# Side-chain edits in a nanobody modelled against Myroides thioredoxin

The binder covered a largely helical surface of thioredoxin from Myroides, where a nonpolar patch extended onto a loop and was bordered by polar and charged side chains. The binder was a 115-residue nanobody (VHH). Binding was never measured; all structures and effects described here were computed.

Target sequence: MEEFIDFDNLKRPVLVQFYADWCTPCRTLSGIIDHIEEDIEAKVDLIRANIDQCKDLKEEFFVRSVPTMILLNKQGDIYWRQTGVVAPQEIMKHVWQVDKE

Starting binder: QVQLQESGGGLVQAGGSLRLSCAASGSISDFYMMTWYRQAPGKQREWVATMYKSGKTNYASSVEGRFTLSRDNAKNTVYLQMNSLKPEDTAVYYCNLVQDYDEYWGQGTQVTVSS

Modelled complex:
Amino acid sequence: MEEFIDFDNLKRPVLVQFYADWCTPCRTLSGIIDHIEEDIEAKVDLIRANIDQCKDLKEEFFVRSVPTMILLNKQGDIYWRQTGVVAPQEIMKHVWQVDKE
Amino acid sequence: QVQLQESGGGLVQAGGSLRLSCAASGSISDFYMMTWYRQAPGKQREWVATMYKSGKTNYASSVEGRFTLSRDNAKNTVYLQMNSLKPEDTAVYYCNLVQDYDEYWGQGTQVTVSS
């Protein structure tokens, strides 16, 4: 079952976490996101996308490495993009700010 | 306004242990998260570990299994127990507090691990 997102009709900002099962750093990032998931979801929609199963999303955002996070505002524009493991403090900073601008 | 002070750094031989403290000037019972970072000379600042309000923790892969976070709310202090230290752990260690959407940093404490 593939993820489908209508980026032309977003009700909230969206944080997309791109990962792969073979990716060791992805497990670290997923562990971080697991602990802050409720606080993320309070502000934005969270989508966890396996790049081996969600090829349309991978191509749409030109994801060439994992882990990669992309935060979209309500207009569907990329507000923030980061490759690699990201500290939870930095994730929440962007989540808290995305609708203020 | 919260002020943070790190302590507990020093010189230790490889394989040794140190316990870092991050003491806050005000109550930390309502903090959102507290994070340790480190920075070695000539390198970018590196995430080490985070403790959440719930008491849950995350660790960077380079320190997992060797470093442990704990807290003492009565003393408004978070601790980083560092065991099995390696020379590559040599860095200035900084604590970071997020509370009420505000971010606070300490001044850092030097950890030096000799071979």

Residues are numbered sequentially along each chain, not by an antibody scheme. The covered surface included the target's helical residues I32, H35, I36, D39, P88, Q89, M92 and W96, and loop residues V85 and A87. Each step made one edit to the reference, the best design up to that point.

## Step 1: M33→R

Once M33→R was made in CDR1, the predicted interaction was severely undermined. The methionine had rested against the target's P88 and Q89, whereas the arginine variant could not be placed reliably. A charge was probably hard to accommodate beside the nonpolar proline ring.

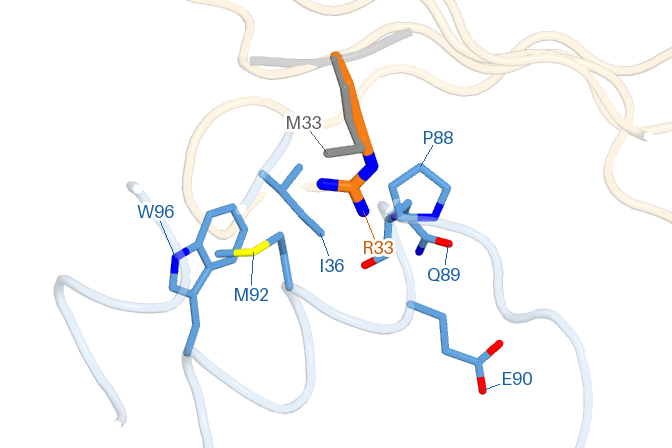
M33→R laid onto the reference pose near target P88 and Q89, with the old side chain gray, the new one orange and target residues blue. Here and below, any dashes link polar atoms that lie close in one sampled model; the text follows the consensus of the predictions, so the two can differ.

## Step 2: Y101→W

In CDR3, Y101→W reduced predicted binding. The tyrosine had touched the target's W96, and the tryptophan reached M92 as well, while binder N58 lost its packing against target H35. The larger ring's added contact brought no net benefit.

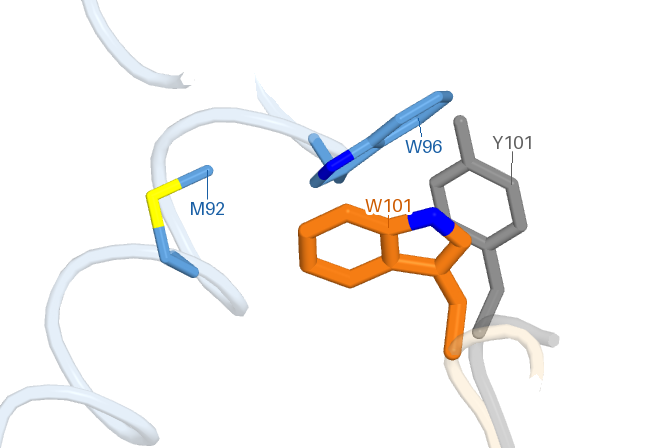
Y101→W beside target M92 and W96.

## Step 3: Y32→L

The Y32→L variant was predicted to bind more weakly than the reference. This CDR1 tyrosine had hydrogen-bonded to the target's D39 and lain against D39, M92 and W96. Leucine, with neither ring nor hydroxyl, gave up the hydrogen bond and M92, which probably explained the decline. Elsewhere, binder Y101 gained contact with target K43, and binder N58 lost its packing against H35.

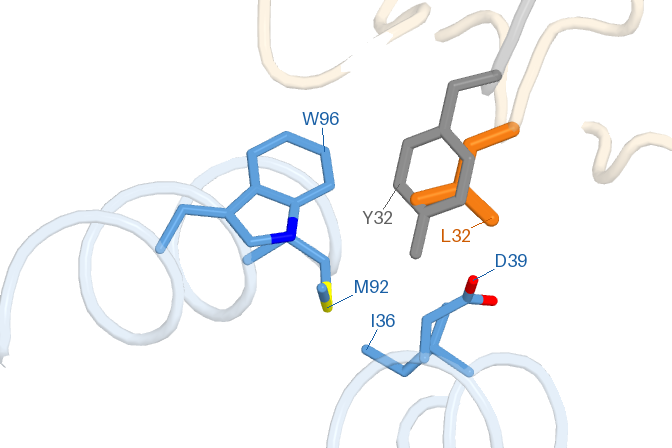
Y32→L among target D39, M92 and W96.

## Step 4: T50→D

With T50→D in CDR2, the modelled interaction was greatly weakened. The threonine had sat against the target's P88, and no dependable pose emerged with aspartate. Burying a carboxylate against proline, which offers no hydrogen-bond donor, was probably costly.

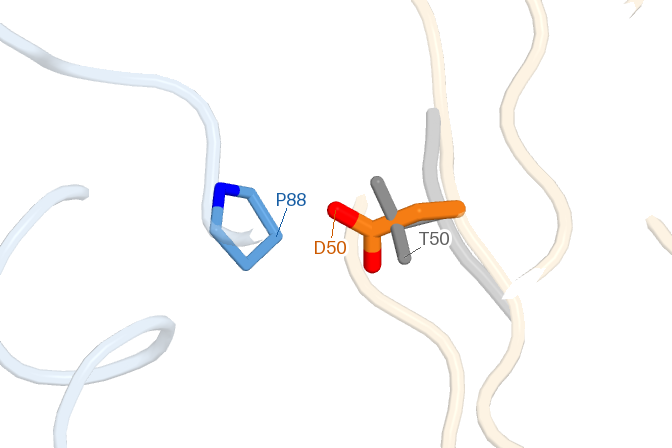
T50→D laid onto the reference pose beside target P88.

## Step 5: T50→I

T50→I sharply reduced predicted binding and left the binder's placement uncertain. Isoleucine is branched like threonine, but is larger and lacks the hydroxyl. Although nonpolar chemistry should suit the target's P88, the site appeared to need threonine's compact size or its hydroxyl.

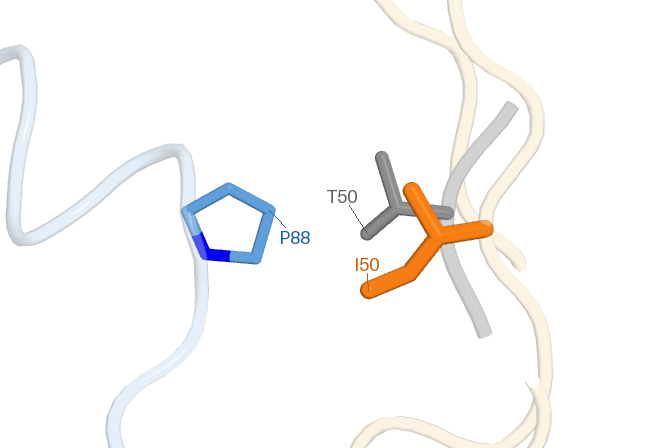
T50→I beside target P88.

## Step 6: N58→I

The N58→I variant was expected to bind less strongly than the reference. In CDR2, asparagine had touched the target's I32 and H35 and hydrogen-bonded to H35. Isoleucine kept I32 and reached G31 but lost H35, suggesting that a polar partner for the histidine mattered more than added nonpolar surface.

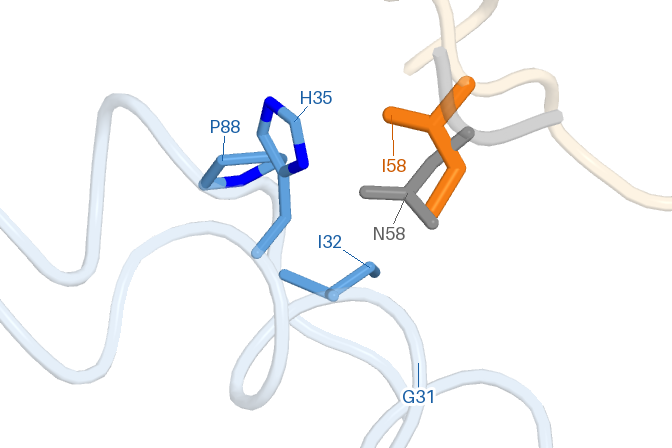
N58→I near target G31, I32 and H35.

## Step 7: V98→L

Once V98→L was made in CDR3, the predicted interaction was strengthened. Leucine contacted the target's Q89 and W96, as valine had, and framework residue Y37 now packed against Q89. The longer aliphatic side chain may have filled this space more snugly. The variant became the reference.

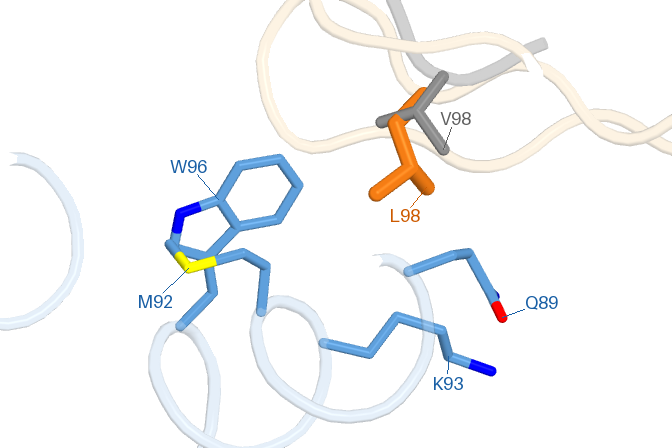
V98→L between target Q89 and W96.

## Step 8: Y32→F

In the new reference, Y32→F lowered predicted binding. Without the hydroxyl that bonded to the target's D39, the ring held no stable contact, and neighbouring binder F31 met D39 and W96 instead. Target Q89 lost its hydrogen bonds to binder Y37 and E103 and gained one to T35. The hydroxyl appeared to anchor the ring.

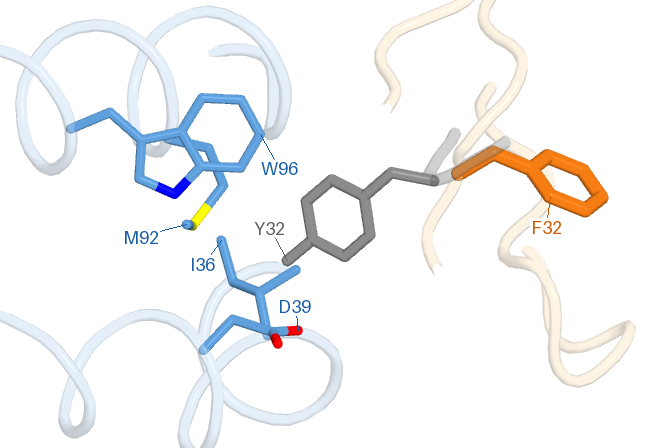
Y32→F near target D39, M92 and W96.

## Step 9: M33→R

Tested again, now alongside L98, M33→R was predicted to bind far more weakly than the reference. No credible pose replaced the one in which methionine met the target's P88 and Q89. The edit at position 98 had evidently not made arginine acceptable here.

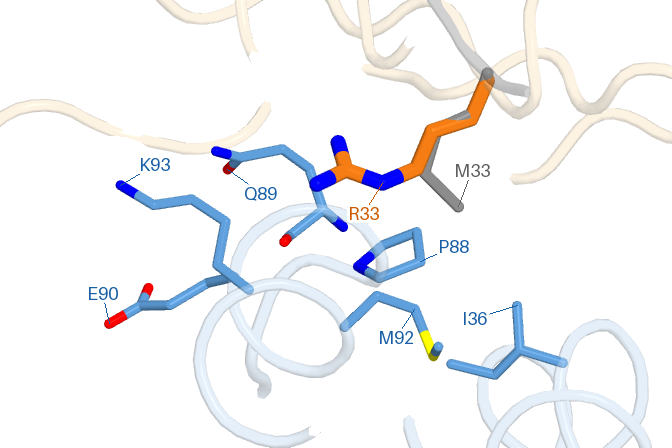
M33→R laid onto the reference pose near target P88, Q89 and M92.

## Step 10: M33→W

With M33→W, the computed interaction was badly undermined, and the complex could not be modelled with confidence. Tryptophan is uncharged, so charge alone could not explain the results at this position. The space beside the target's P88 and Q89 seemed to favor a slim, flexible, nonpolar side chain.

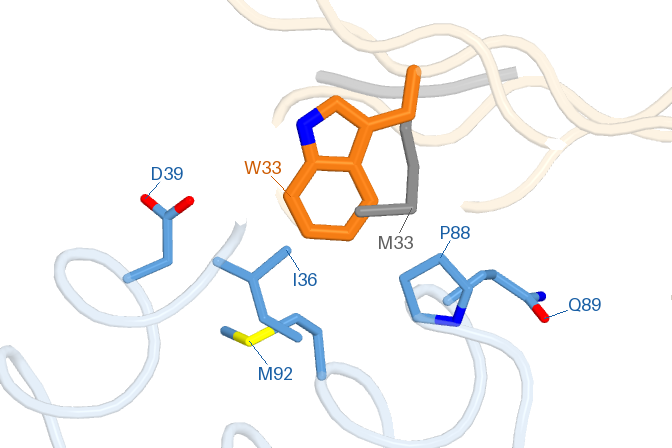
M33→W near target P88, Q89 and M92.

## Step 11: T50→F

T50→F greatly reduced predicted binding. No reliable arrangement was found with a phenyl ring in place of the threonine that touched the target's P88. Aromatic rings often stack well on proline, but there was probably too little room here.

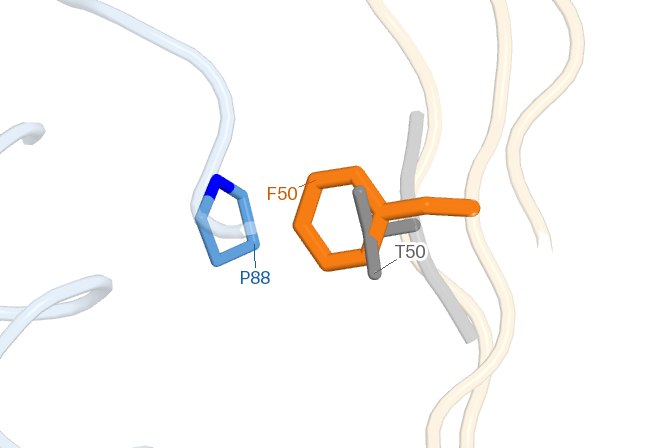
T50→F beside target P88.

## Step 12: Y52→R

The Y52→R variant was predicted to bind far less strongly than the reference. This CDR2 tyrosine had lain across the target's H35, I36 and P88, and with arginine the pose was unresolved. A flexible, charged side chain was probably a poor substitute for a flat ring on this mostly nonpolar patch.

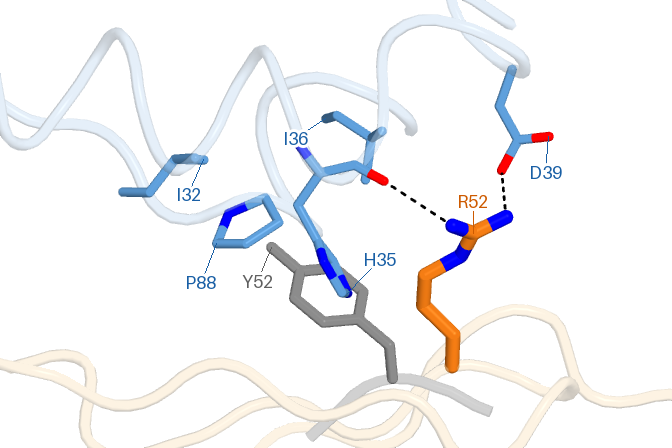
Y52→R near target H35, I36 and P88.

## Step 13: Y32→A

Once Y32→A was made, the predicted interaction was weakened. Alanine kept none of the tyrosine's contacts with the target's D39, M92 and W96. Binder M33 and T35 formed hydrogen bonds to target Q89, the former through its backbone, while Y37 lost Q89 and W47 lost target P88. As with leucine and phenylalanine, new contacts elsewhere did not appear to make up for the tyrosine.

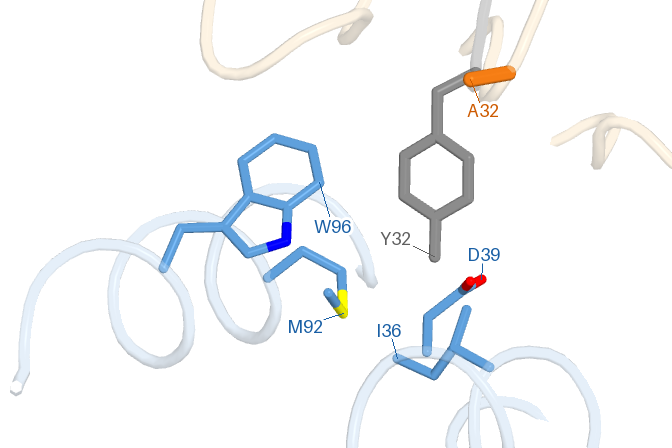
Y32→A near target D39, M92 and W96.

## Step 14: T50→Y

T50→Y cut predicted binding steeply and again left no trustworthy pose. A hydroxyl on a large ring did not substitute for threonine. Together, the variants at this position suggested that the site against the target's P88 tolerated neither extra bulk nor a negative charge.

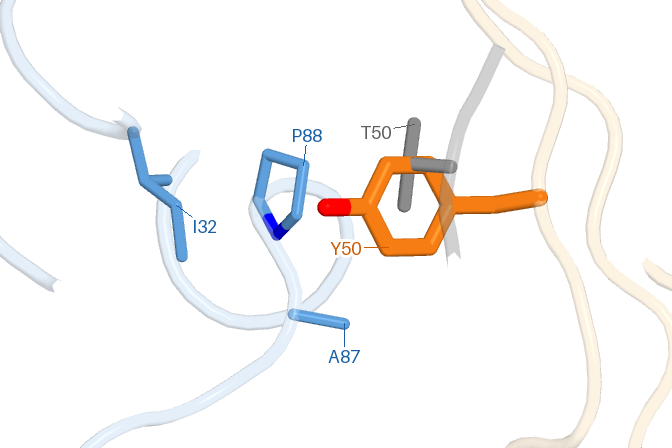
T50→Y near target I32, A87 and P88.

## Step 15: L98→F

The L98→F variant was expected to bind much more weakly than the reference. Phenylalanine kept the target's Q89 but exchanged W96 for M92. Binder Y32 lost M92 and D39, including the hydrogen bond, while binder F31 met D39 and T35 engaged Q89. The ring may have displaced Y32, suggesting a size limit at position 98.

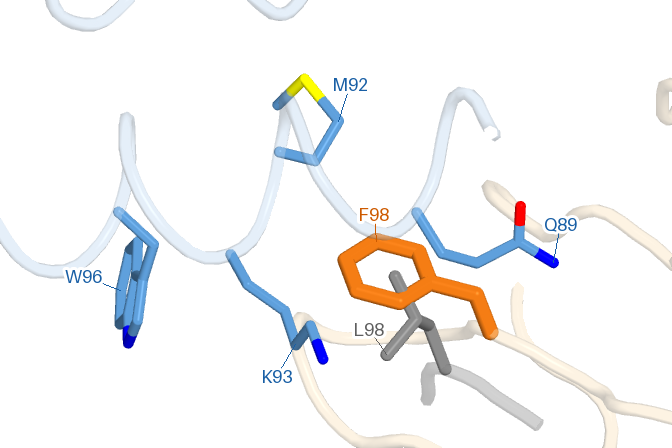
L98→F among target Q89, M92 and W96.

## Step 16: N58→D

With N58→D, the modelled interaction was strengthened. Aspartate retained the contact with the target's I32 and the hydrogen bond to H35, and distant binder Y101 gained a hydrogen bond to target K43. A carboxylate may be the better partner for histidine, although the unchanged local contacts did not establish this. The edit was carried forward with L98 as the reference.

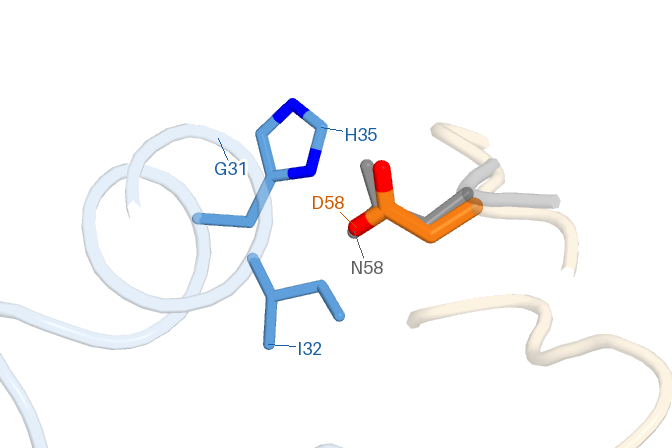
N58→D beside target I32 and H35.

## Step 17: L98→T

L98→T markedly reduced predicted binding. Threonine kept the target's W96 but lost Q89, and the pose shifted. Binder M33 lost target P88, and Y37 lost A87 and its hydrogen bond to Q89, while new contacts formed elsewhere. Since similarly sized valine had supported the original pose, polarity was probably part of the problem.

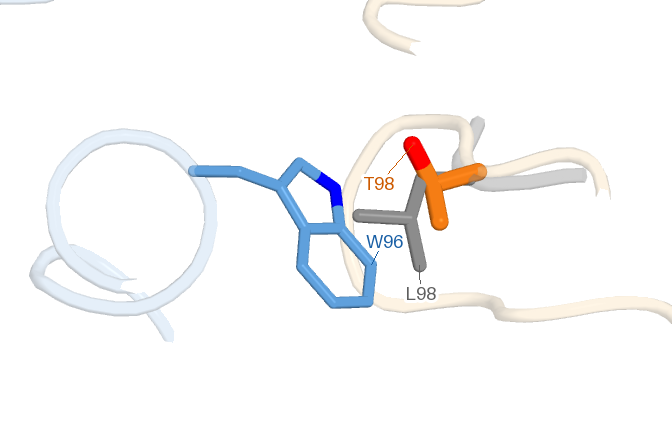
L98→T beside target W96, with the old binder laid onto the new pose.

## Step 18: E103→L

The E103→L variant was predicted to bind more weakly than the reference. This CDR3 glutamate had hydrogen-bonded to the target's Q89 and formed a salt bridge with K93. Leucine touched both but could make neither bond. Binder T35 and N96 replaced Y37 in bonding to Q89, which apparently did not offset the lost polar interactions.

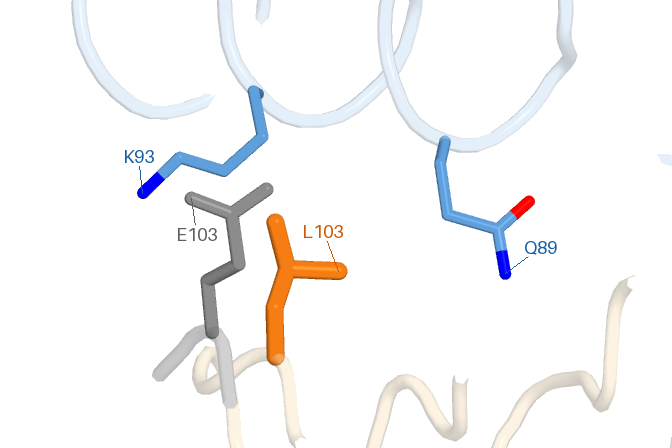
E103→L beside target Q89 and K93.

## Step 19: Y52→F

Once Y52→F was made, the predicted interaction was weakened. Phenylalanine preserved the contacts with the target's H35, I36 and P88, but framework residues Y37 and W47 lost target A87 and V85, respectively. The contacts did not reveal why the hydroxyl mattered.

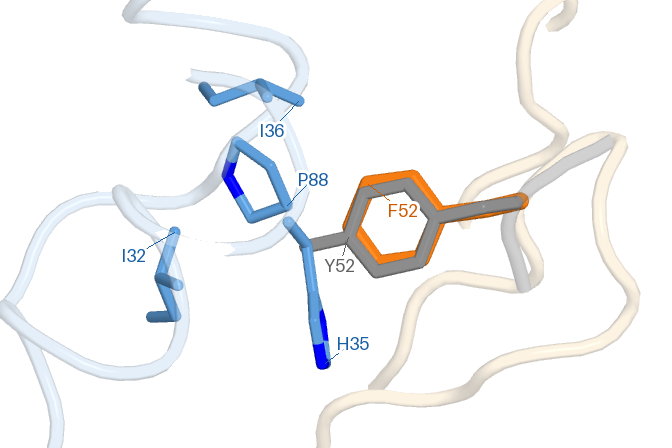
Y52→F against target H35, I36 and P88.

## Final design and what the target favors

The best design carried V98→L/N58→D. It was predicted to bind far more strongly than the starting nanobody, with a confidently modelled interface.

Final binder: QVQLQESGGGLVQAGGSLRLSCAASGSISDFYMMTWYRQAPGKQREWVATMYKSGKTDYASSVEGRFTLSRDNAKNTVYLQMNSLKPEDTAVYYCNLLQDYDEYWGQGTQVTVSS

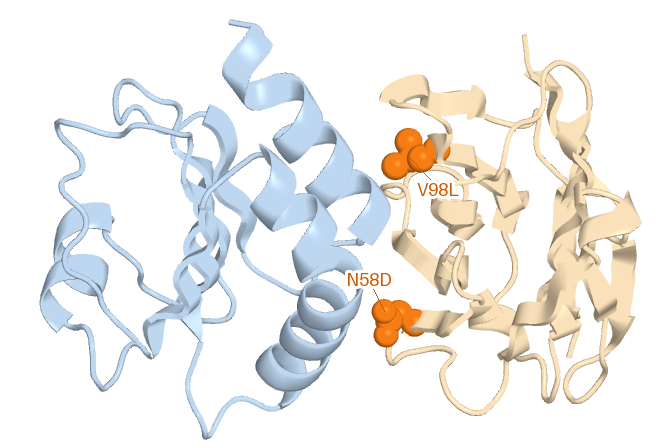
The final complex, with the target pale blue, the binder pale orange and the side chains changed by V98→L/N58→D as orange spheres.

The predictions favored a close fit around the target's P88, supplied by slim, nonpolar M33, small, neutral T50 and aromatic Y52 with its hydroxyl intact. Added bulk or charge at binder positions 33 and 50, and arginine at 52, were strongly disfavored. Framework residues W47 and Y37 covered the adjoining loop but were not varied.

Against the target's Q89 and W96, binder position 98 favored a medium-sized aliphatic side chain. Leucine surpassed valine, while aromatic phenylalanine and polar threonine fared much worse.

Around the rim, the predictions favored matched polar partners on the binder: Y32 for the target's D39, D58 for H35, Y101 for K43, and E103 for Q89 and K93. Nonpolar replacements at 32, 58 and 103, and a larger ring at 101, all lowered predicted binding, even when they brought new contacts.